# Changing a minibinder against a Eubacteriales acyl dehydratase

The target was an acyl dehydratase from Eubacteriales, possibly a single domain of it.

Target sequence: MGIRDYEFRGRTYDQWELGEEYITGARTITEADIVNFAGLSGDWSATHTNDVYGKGTIYGSRIAYGNVTFIVSTGLLTQTLMFEGTTVALLDMQISYQEPVRFEDTIYCKFIPVEKRPTKTPGRGLVTFHVFVYNQNDEQVAEERLVFLISSEKGHM

Starting binder: SRAVLLTPEEKAAVRRIARAQGFELTPEDLANLRQERSRTKSGETIWLLRDENGKVVMVLLPKDPEDAAYVERIVAR

Predicted structure:
């Protein structure tokens, strides 16, 4: 078998069925993730990086960045392989946060395609997903709306 | 299926809930859509909007408890 024998598993535009609920795997968010994001973003805000300061906040500890929750959630979506080789672009994203995510919390997502809209260009369309992010206690920590441009044909190498 | 045309009251509610989700529906959209209540595997109430051929074209997720209760009452008719 060679490199061109791999079959991409992502769903095409026509394969997405509105209203169907899917669940992702889970991922633990660690201090390493926070430090790596601080380095990547340049955002060393004390809320996320200073344990002495964090103990004095309303949270009682350092907490994860909201943006880390978001990027980890998109990673959990891609790990389903349901987007593999068919996602052309992420065109719009909205997130709101309901609960803090703490160091060593584990998160997972449920997501539902809620709208499909054809584009003027044949061979692709827009699919809107609502995403709900939960922690290990099944508490909702975030809610998202993502608009993907999705191909009508599977990818290939 | 239980998909039915929208009454005038339902059209107003659907338009309001859709707008809260970032969707703008025209009066022409509302005239031709049929609504159906459904639930996800997790028990979340969703409002399915179907075209004249029965194809789901939009899903509404009422976030407020009042909107969810409203959807429950409408589709129970």

Every structure and every effect on binding described here was computed, and none was measured.

## 1. Lys63Asn

We begin in a binder loop, where Lys63 lay against the target's Glu143 and formed a salt bridge with it. Asparagine was predicted to weaken binding, so the starting binder remained the working design. The mutant could not be placed reliably on the target, but a shorter, neutral side chain presumably reached the glutamate less well.

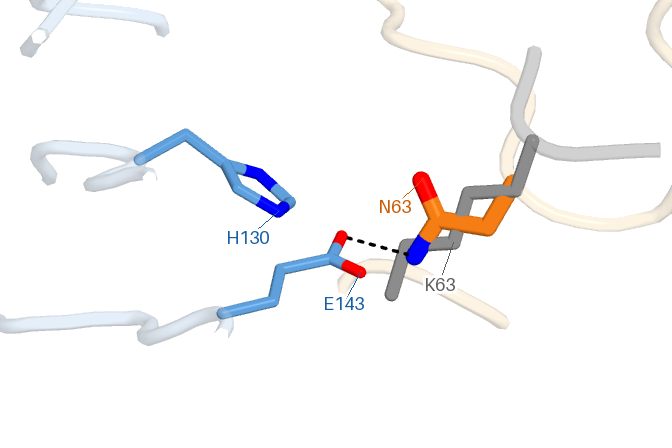
Lys63Asn near target His130 and Glu143, with the old side chain in gray, the new one in orange and target residues in blue. Dashes in these pictures mark polar contacts in a single prediction; some don't hold up in repeat predictions, and the text doesn't count them.

## 2. Leu61Glu

In the same loop, Leu61 rested on the target's Val114, His130 and Phe132. Glutamate here was expected to hurt, and leucine stayed. No trustworthy complex emerged, though a charge would probably be costly to bury against this largely nonpolar patch.

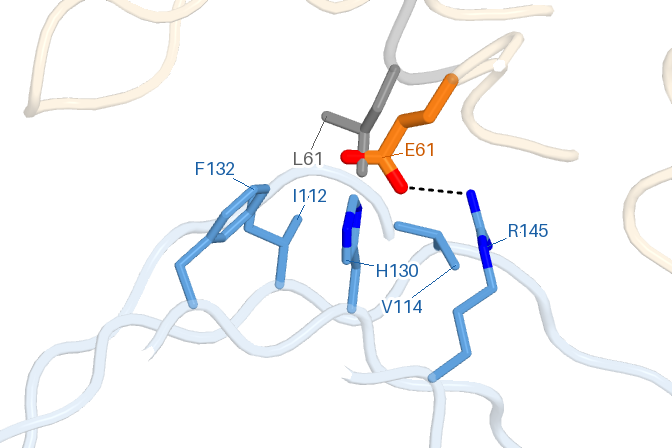
Leu61Glu with target Ile112, Val114, His130, Phe132 and Arg145.

## 3. Val57Tyr/Met58Arg

On the binder's third strand, Val57 grazed target Leu18, Glu115 and Lys116, while Met58 leaned on Glu115. Together the changes were predicted to be damaging, and neither was kept. You might have expected arginine to suit a nearby glutamate, but the binding geometry was uncertain, and either larger side chain could have been at fault.

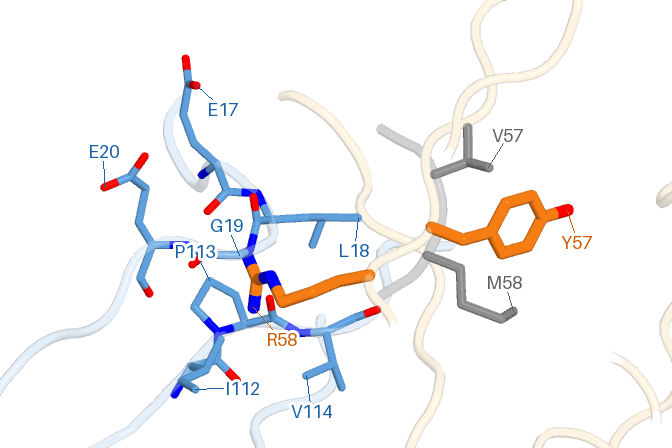
Val57Tyr/Met58Arg laid onto the earlier design's pose, with target residues including Leu18, Gly19 and Val114.

## 4. Phe23His

Now to the loop after the binder's first helix, where Phe23 contacted target Val114, Glu115 and Thr128. Histidine was predicted to be tolerated, with no gain to carry forward. Its placement was unresolved, but the result hinted that a purely nonpolar ring was unnecessary.

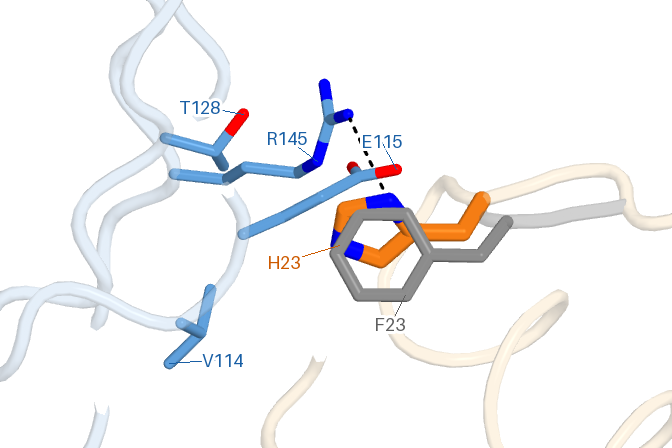
Phe23His with target Val114, Glu115, Thr128 and Arg145.

## 5. Phe23Tyr

Tyrosine added a hydroxyl to that same ring beside target Val114, Glu115 and Thr128. This was predicted to be harmless, and the working design stood. Again there was no dependable structure, so we cannot say whether the hydroxyl found a partner.

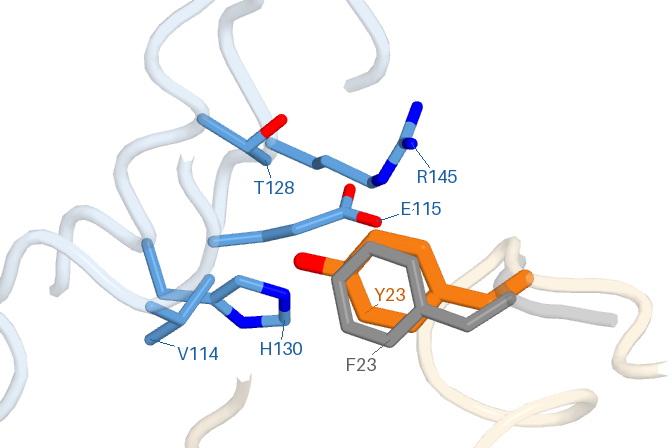
Phe23Tyr with target Val114, Glu115, Thr128, His130 and Arg145.

## 6. Val59Leu/Lys63Arg

Val59, on the binder's third strand, touched target Leu18, Gly19 and Val114, and its backbone hydrogen-bonded to that of Val114. Lys63 paired with target Glu143. These conservative changes were expected to reduce affinity and were dropped. The mutant's position was unclear; leucine may have fitted the strand poorly, although arginine could equally have been responsible.

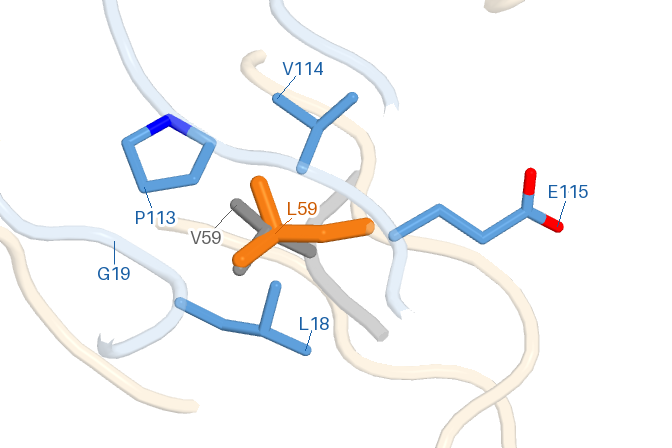
Val59Leu with target Leu18, Gly19, Pro113, Val114 and Glu115.

## 7. Gln21Ser

In the binder's first helix, Gln21 lay against target His130 and made a backbone hydrogen bond to Arg145. The prediction for serine was weaker binding, so glutamine remained. With no reliable complex to inspect, we can only suspect that serine was too short for this spot.

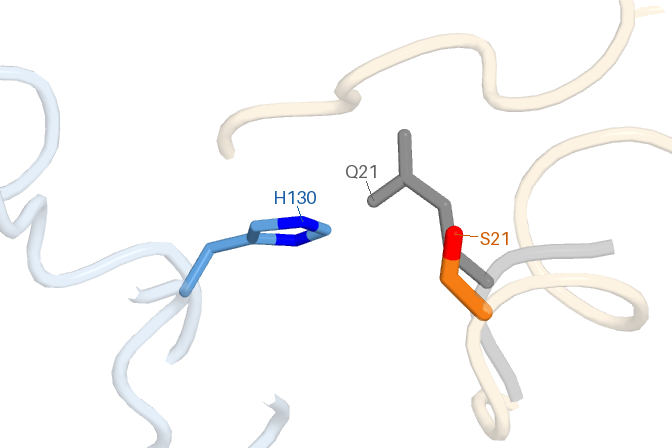
Gln21Ser beside target His130.

## 8. Asp29Glu/Glu44Met

Neither Asp29, in the binder's second helix, nor Glu44, on its second strand, had a steady contact with the target. This pair was predicted to strengthen binding and became the working design.

Met44 now reached the target's Ile112 and Phe132, while Glu29 still had no regular partner. Binder Ile46 also settled against target Gly19, and binder Ser42 lost a hydrogen bond to target Lys110. Covering nonpolar surface with methionine was a plausible explanation, but the two changes were not separated.

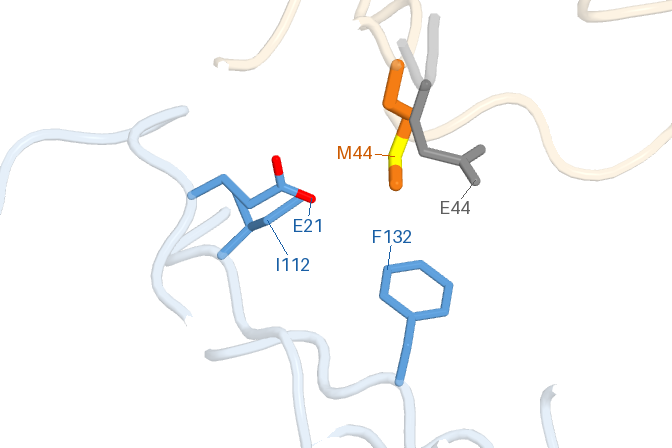
Glu44Met with target Glu21, Ile112 and Phe132.

## 9. Phe23Leu/Met44Glu

Here the binder exchanged Phe23, beside target Val114, Glu115 and Thr128, along with Met44, on target Ile112 and Phe132. The combination was predicted to be harmful and was set aside.

Leu23 retained only Glu115, and Glu44 made no lasting contact. Binder Thr40 lost its hydrogen bond to target Glu21, and binder Ile46 left Gly19. New hydrogen bonds from binder Glu24 and Ser42, to target Arg117 and Lys110 respectively, apparently did not compensate. That fitted a useful role for methionine, though the leucine clouded the comparison.

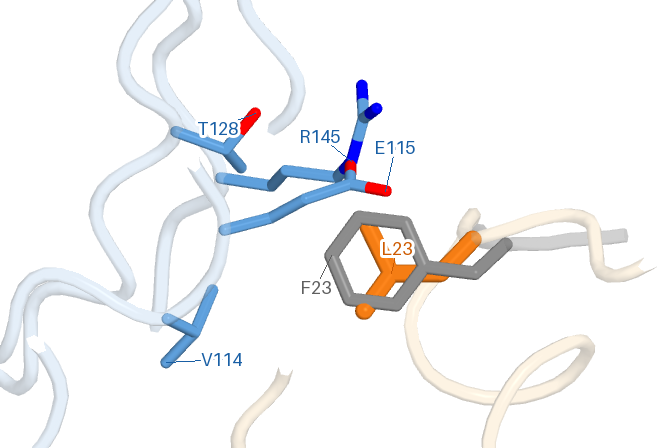
Phe23Leu with target Val114, Glu115, Thr128 and Arg145.

## 10. Thr40Glu

On the binder's first strand, Thr40 nestled against target Glu21 and hydrogen-bonded to it. Glutamate was expected to hurt badly, and threonine stayed. The complex was poorly defined, but the chemistry suggested a reason: a hydrogen-bond donor had given way to a negative charge facing another negative charge.

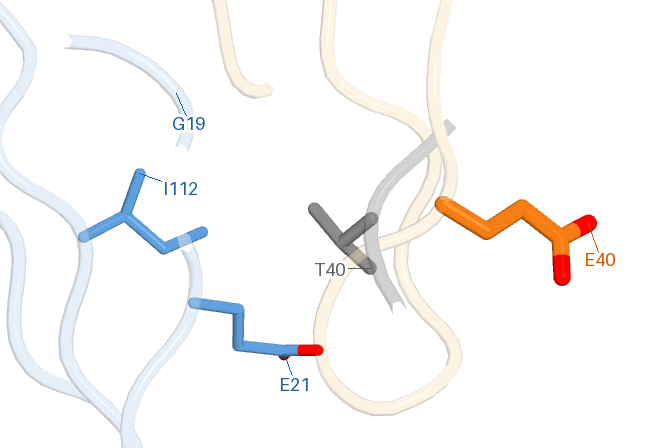
Thr40Glu laid onto the earlier design's pose, with target Gly19, Glu21 and Ile112.

## 11. Val59Asn

Back on the third strand, asparagine replaced the Val59 that met target Leu18, Gly19 and Val114. A large reduction in affinity was expected, and the change went no further. No convincing arrangement was found. Asparagine is polar and less suited to strands than valine, so both the packing and the backbone pairing may have suffered.

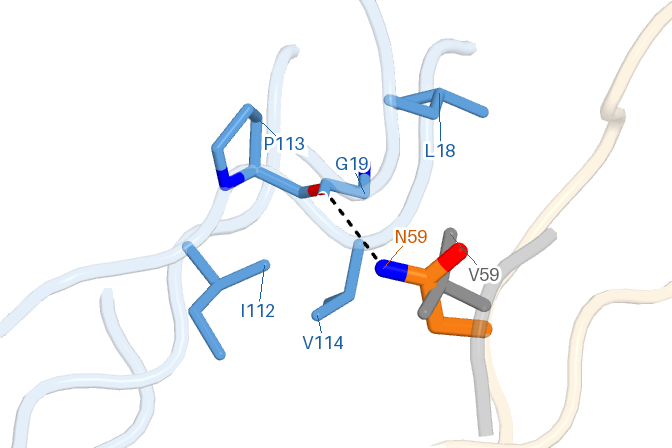
Val59Asn with target Leu18, Gly19, Ile112, Pro113 and Val114.

## 12. Phe23Ser

Serine removed the ring at binder position 23 that had rested on target Val114, Glu115 and Thr128. It was predicted to be advantageous and joined the working design.

Ser23 hydrogen-bonded to the target's Glu115 and Arg145. Around it, binder Gly22 and Glu24 gained backbone hydrogen bonds to Arg145 and Arg117 respectively, and binder Glu29 formed a salt bridge with Arg117. Binder Val59 lost touch with target Gly19. A small polar residue probably let the loop approach this charged surface in a way the bulkier rings had not.

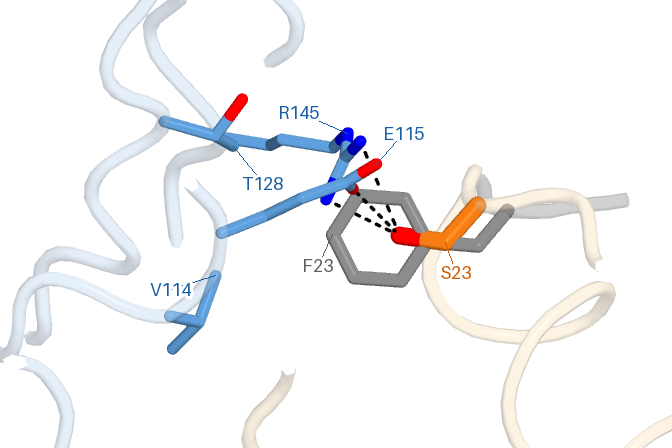
Phe23Ser with target Val114, Glu115, Thr128 and Arg145.

## 13. Ile74Val

Ile74, in the binder's third helix, had no persistent contact with the target. Valine was predicted to be tolerated but offered no advantage, so it was not adopted. It too stayed clear of the interface, and although binder Val59 regained target Gly19, that seemed to matter little.

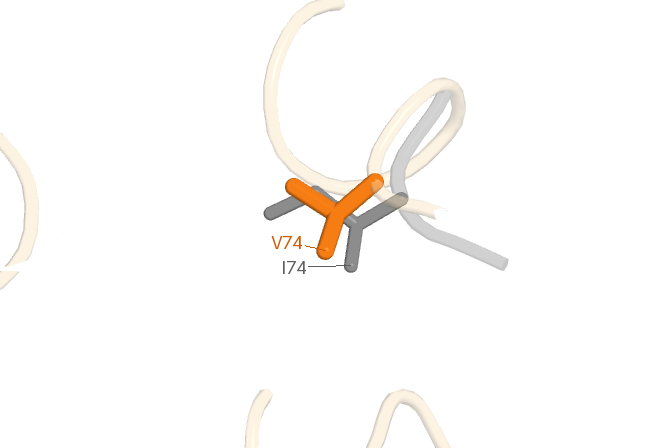
Ile74Val, with no target residue close enough to be drawn.

## 14. Leu61Phe

By this point, the binder's Leu61 touched target Ile112 as well as Val114, His130 and Phe132. Phenylalanine was expected neither to help nor to hurt, and leucine remained.

The ring covered the same residues. Nearby, binder Lys41 gained a backbone hydrogen bond to target Glu21, and binder Ser42 leaned on Lys110. Set beside the glutamate mutant, this suggested that nonpolar character mattered more here than exact shape.

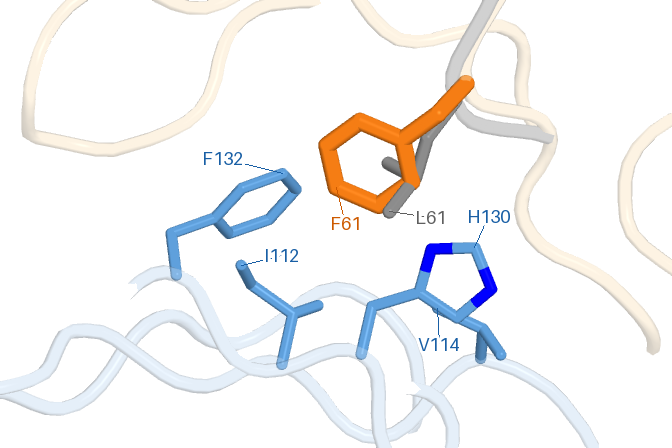
Leu61Phe with target Ile112, Val114, His130 and Phe132.

## 15. Gln35Val

Gln35 sat on the binder's first strand without any steady target contact. Valine was expected to enhance affinity greatly, and the mutant became the working design.

Yet Val35 had no steady contact either. Binder Ser42 gained packing against target Lys110, while binder Leu61 lost Val114 and binder Lys63 lost its salt bridge to Glu143. These contacts did not explain the gain. Valine favors strands, so it may have steadied the binder's own sheet.

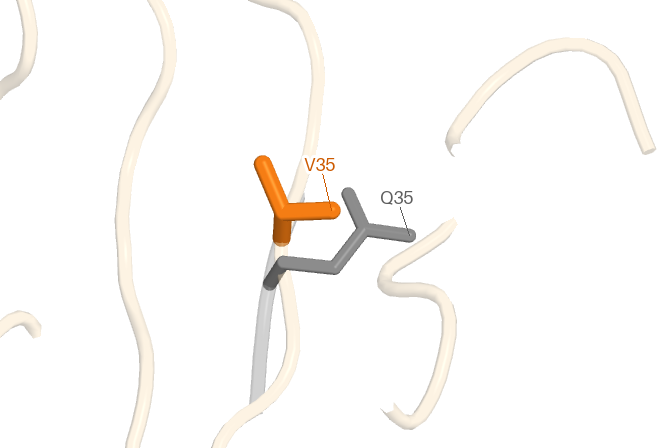
Gln35Val, with no target residue close enough to be drawn.

## 16. Thr40Ser/Val59Thr

Binder Thr40 touched and hydrogen-bonded to target Glu21, while binder Val59 contacted Leu18 and Val114 and paired with the latter's backbone. These modest-looking changes were predicted to be severely damaging, and both were discarded.

Ser40 preserved the Glu21 contacts, and binder Lys41 added a backbone hydrogen bond there. Thr59 kept its hold on Val114 and gained packing and a hydrogen bond at Gly19, but lost Leu18. As with asparagine, polarity at 59 may have been costly, though serine's share was unknown. Notice that extra hydrogen bonds did not guarantee stronger predicted binding.

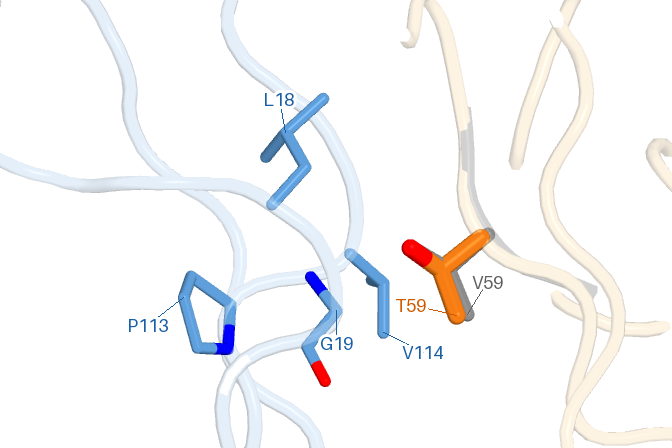
Val59Thr with target Leu18, Gly19, Pro113 and Val114.

## 17. Gln21Met

Methionine replaced the binder's Gln21, which lay on target His130 and made a backbone hydrogen bond to Arg145. The swap was predicted to be harmless, and the working design was unchanged. Met21 kept the hydrogen bond but lost the His130 contact. Taken with serine, this hinted that length mattered more than the amide.

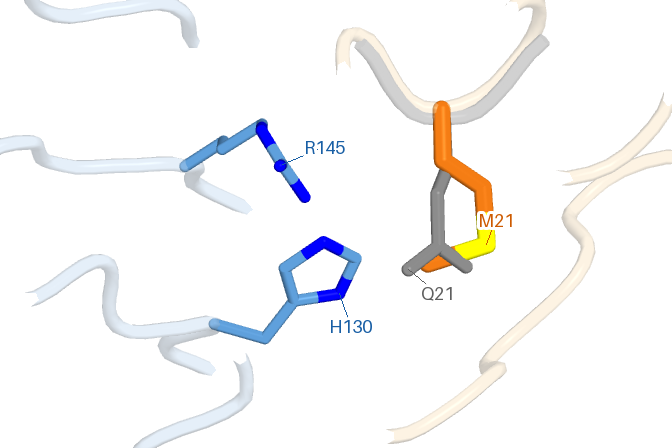
Gln21Met with target His130 and Arg145.

## What this target wants from a binder

The best design carried Phe23Ser/Asp29Glu/Gln35Val/Glu44Met. It had a confidently modelled interface and was predicted to bind far more strongly than the starting binder.

Final sequence: SRAVLLTPEEKAAVRRIARAQGSELTPEELANLRVERSRTKSGMTIWLLRDENGKVVMVLLPKDPEDAAYVERIVAR

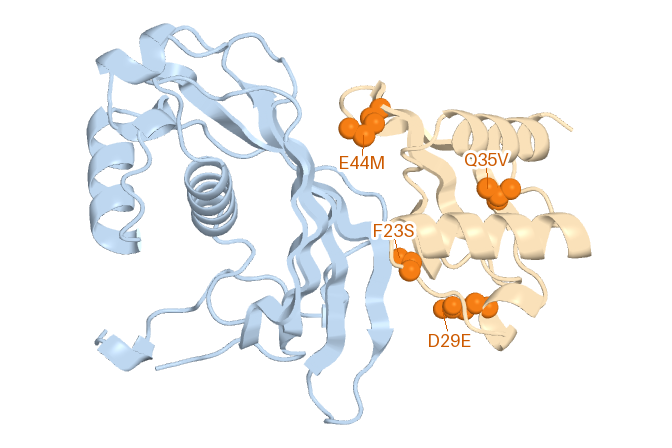
The final complex, with the target in pale blue, the binder in pale orange and side chains that differ from the start as orange spheres.

So what did the predictions favor? First, a nonpolar center: binder Val59 against target Leu18 and Val114, with its backbone paired to Val114, and leucine or phenylalanine at 61 over His130 and Phe132. Binder Met44 also covered Phe132, though its benefit was never isolated.

Second, they favored polar partners around that center. Binder Thr40 and Ser42 engaged target Glu21, and a small serine at 23 met Glu115 and Arg145, with binder Glu29 paired to Arg117. A long side chain suited position 21, and lysine was preferred to asparagine at 63, even though its salt bridge was eventually lost. Away from the interface, the predictions strongly favored valine at 35.

Finally, they argued against glutamate at 40 or 61, a polar residue at 59 and a short serine at 21.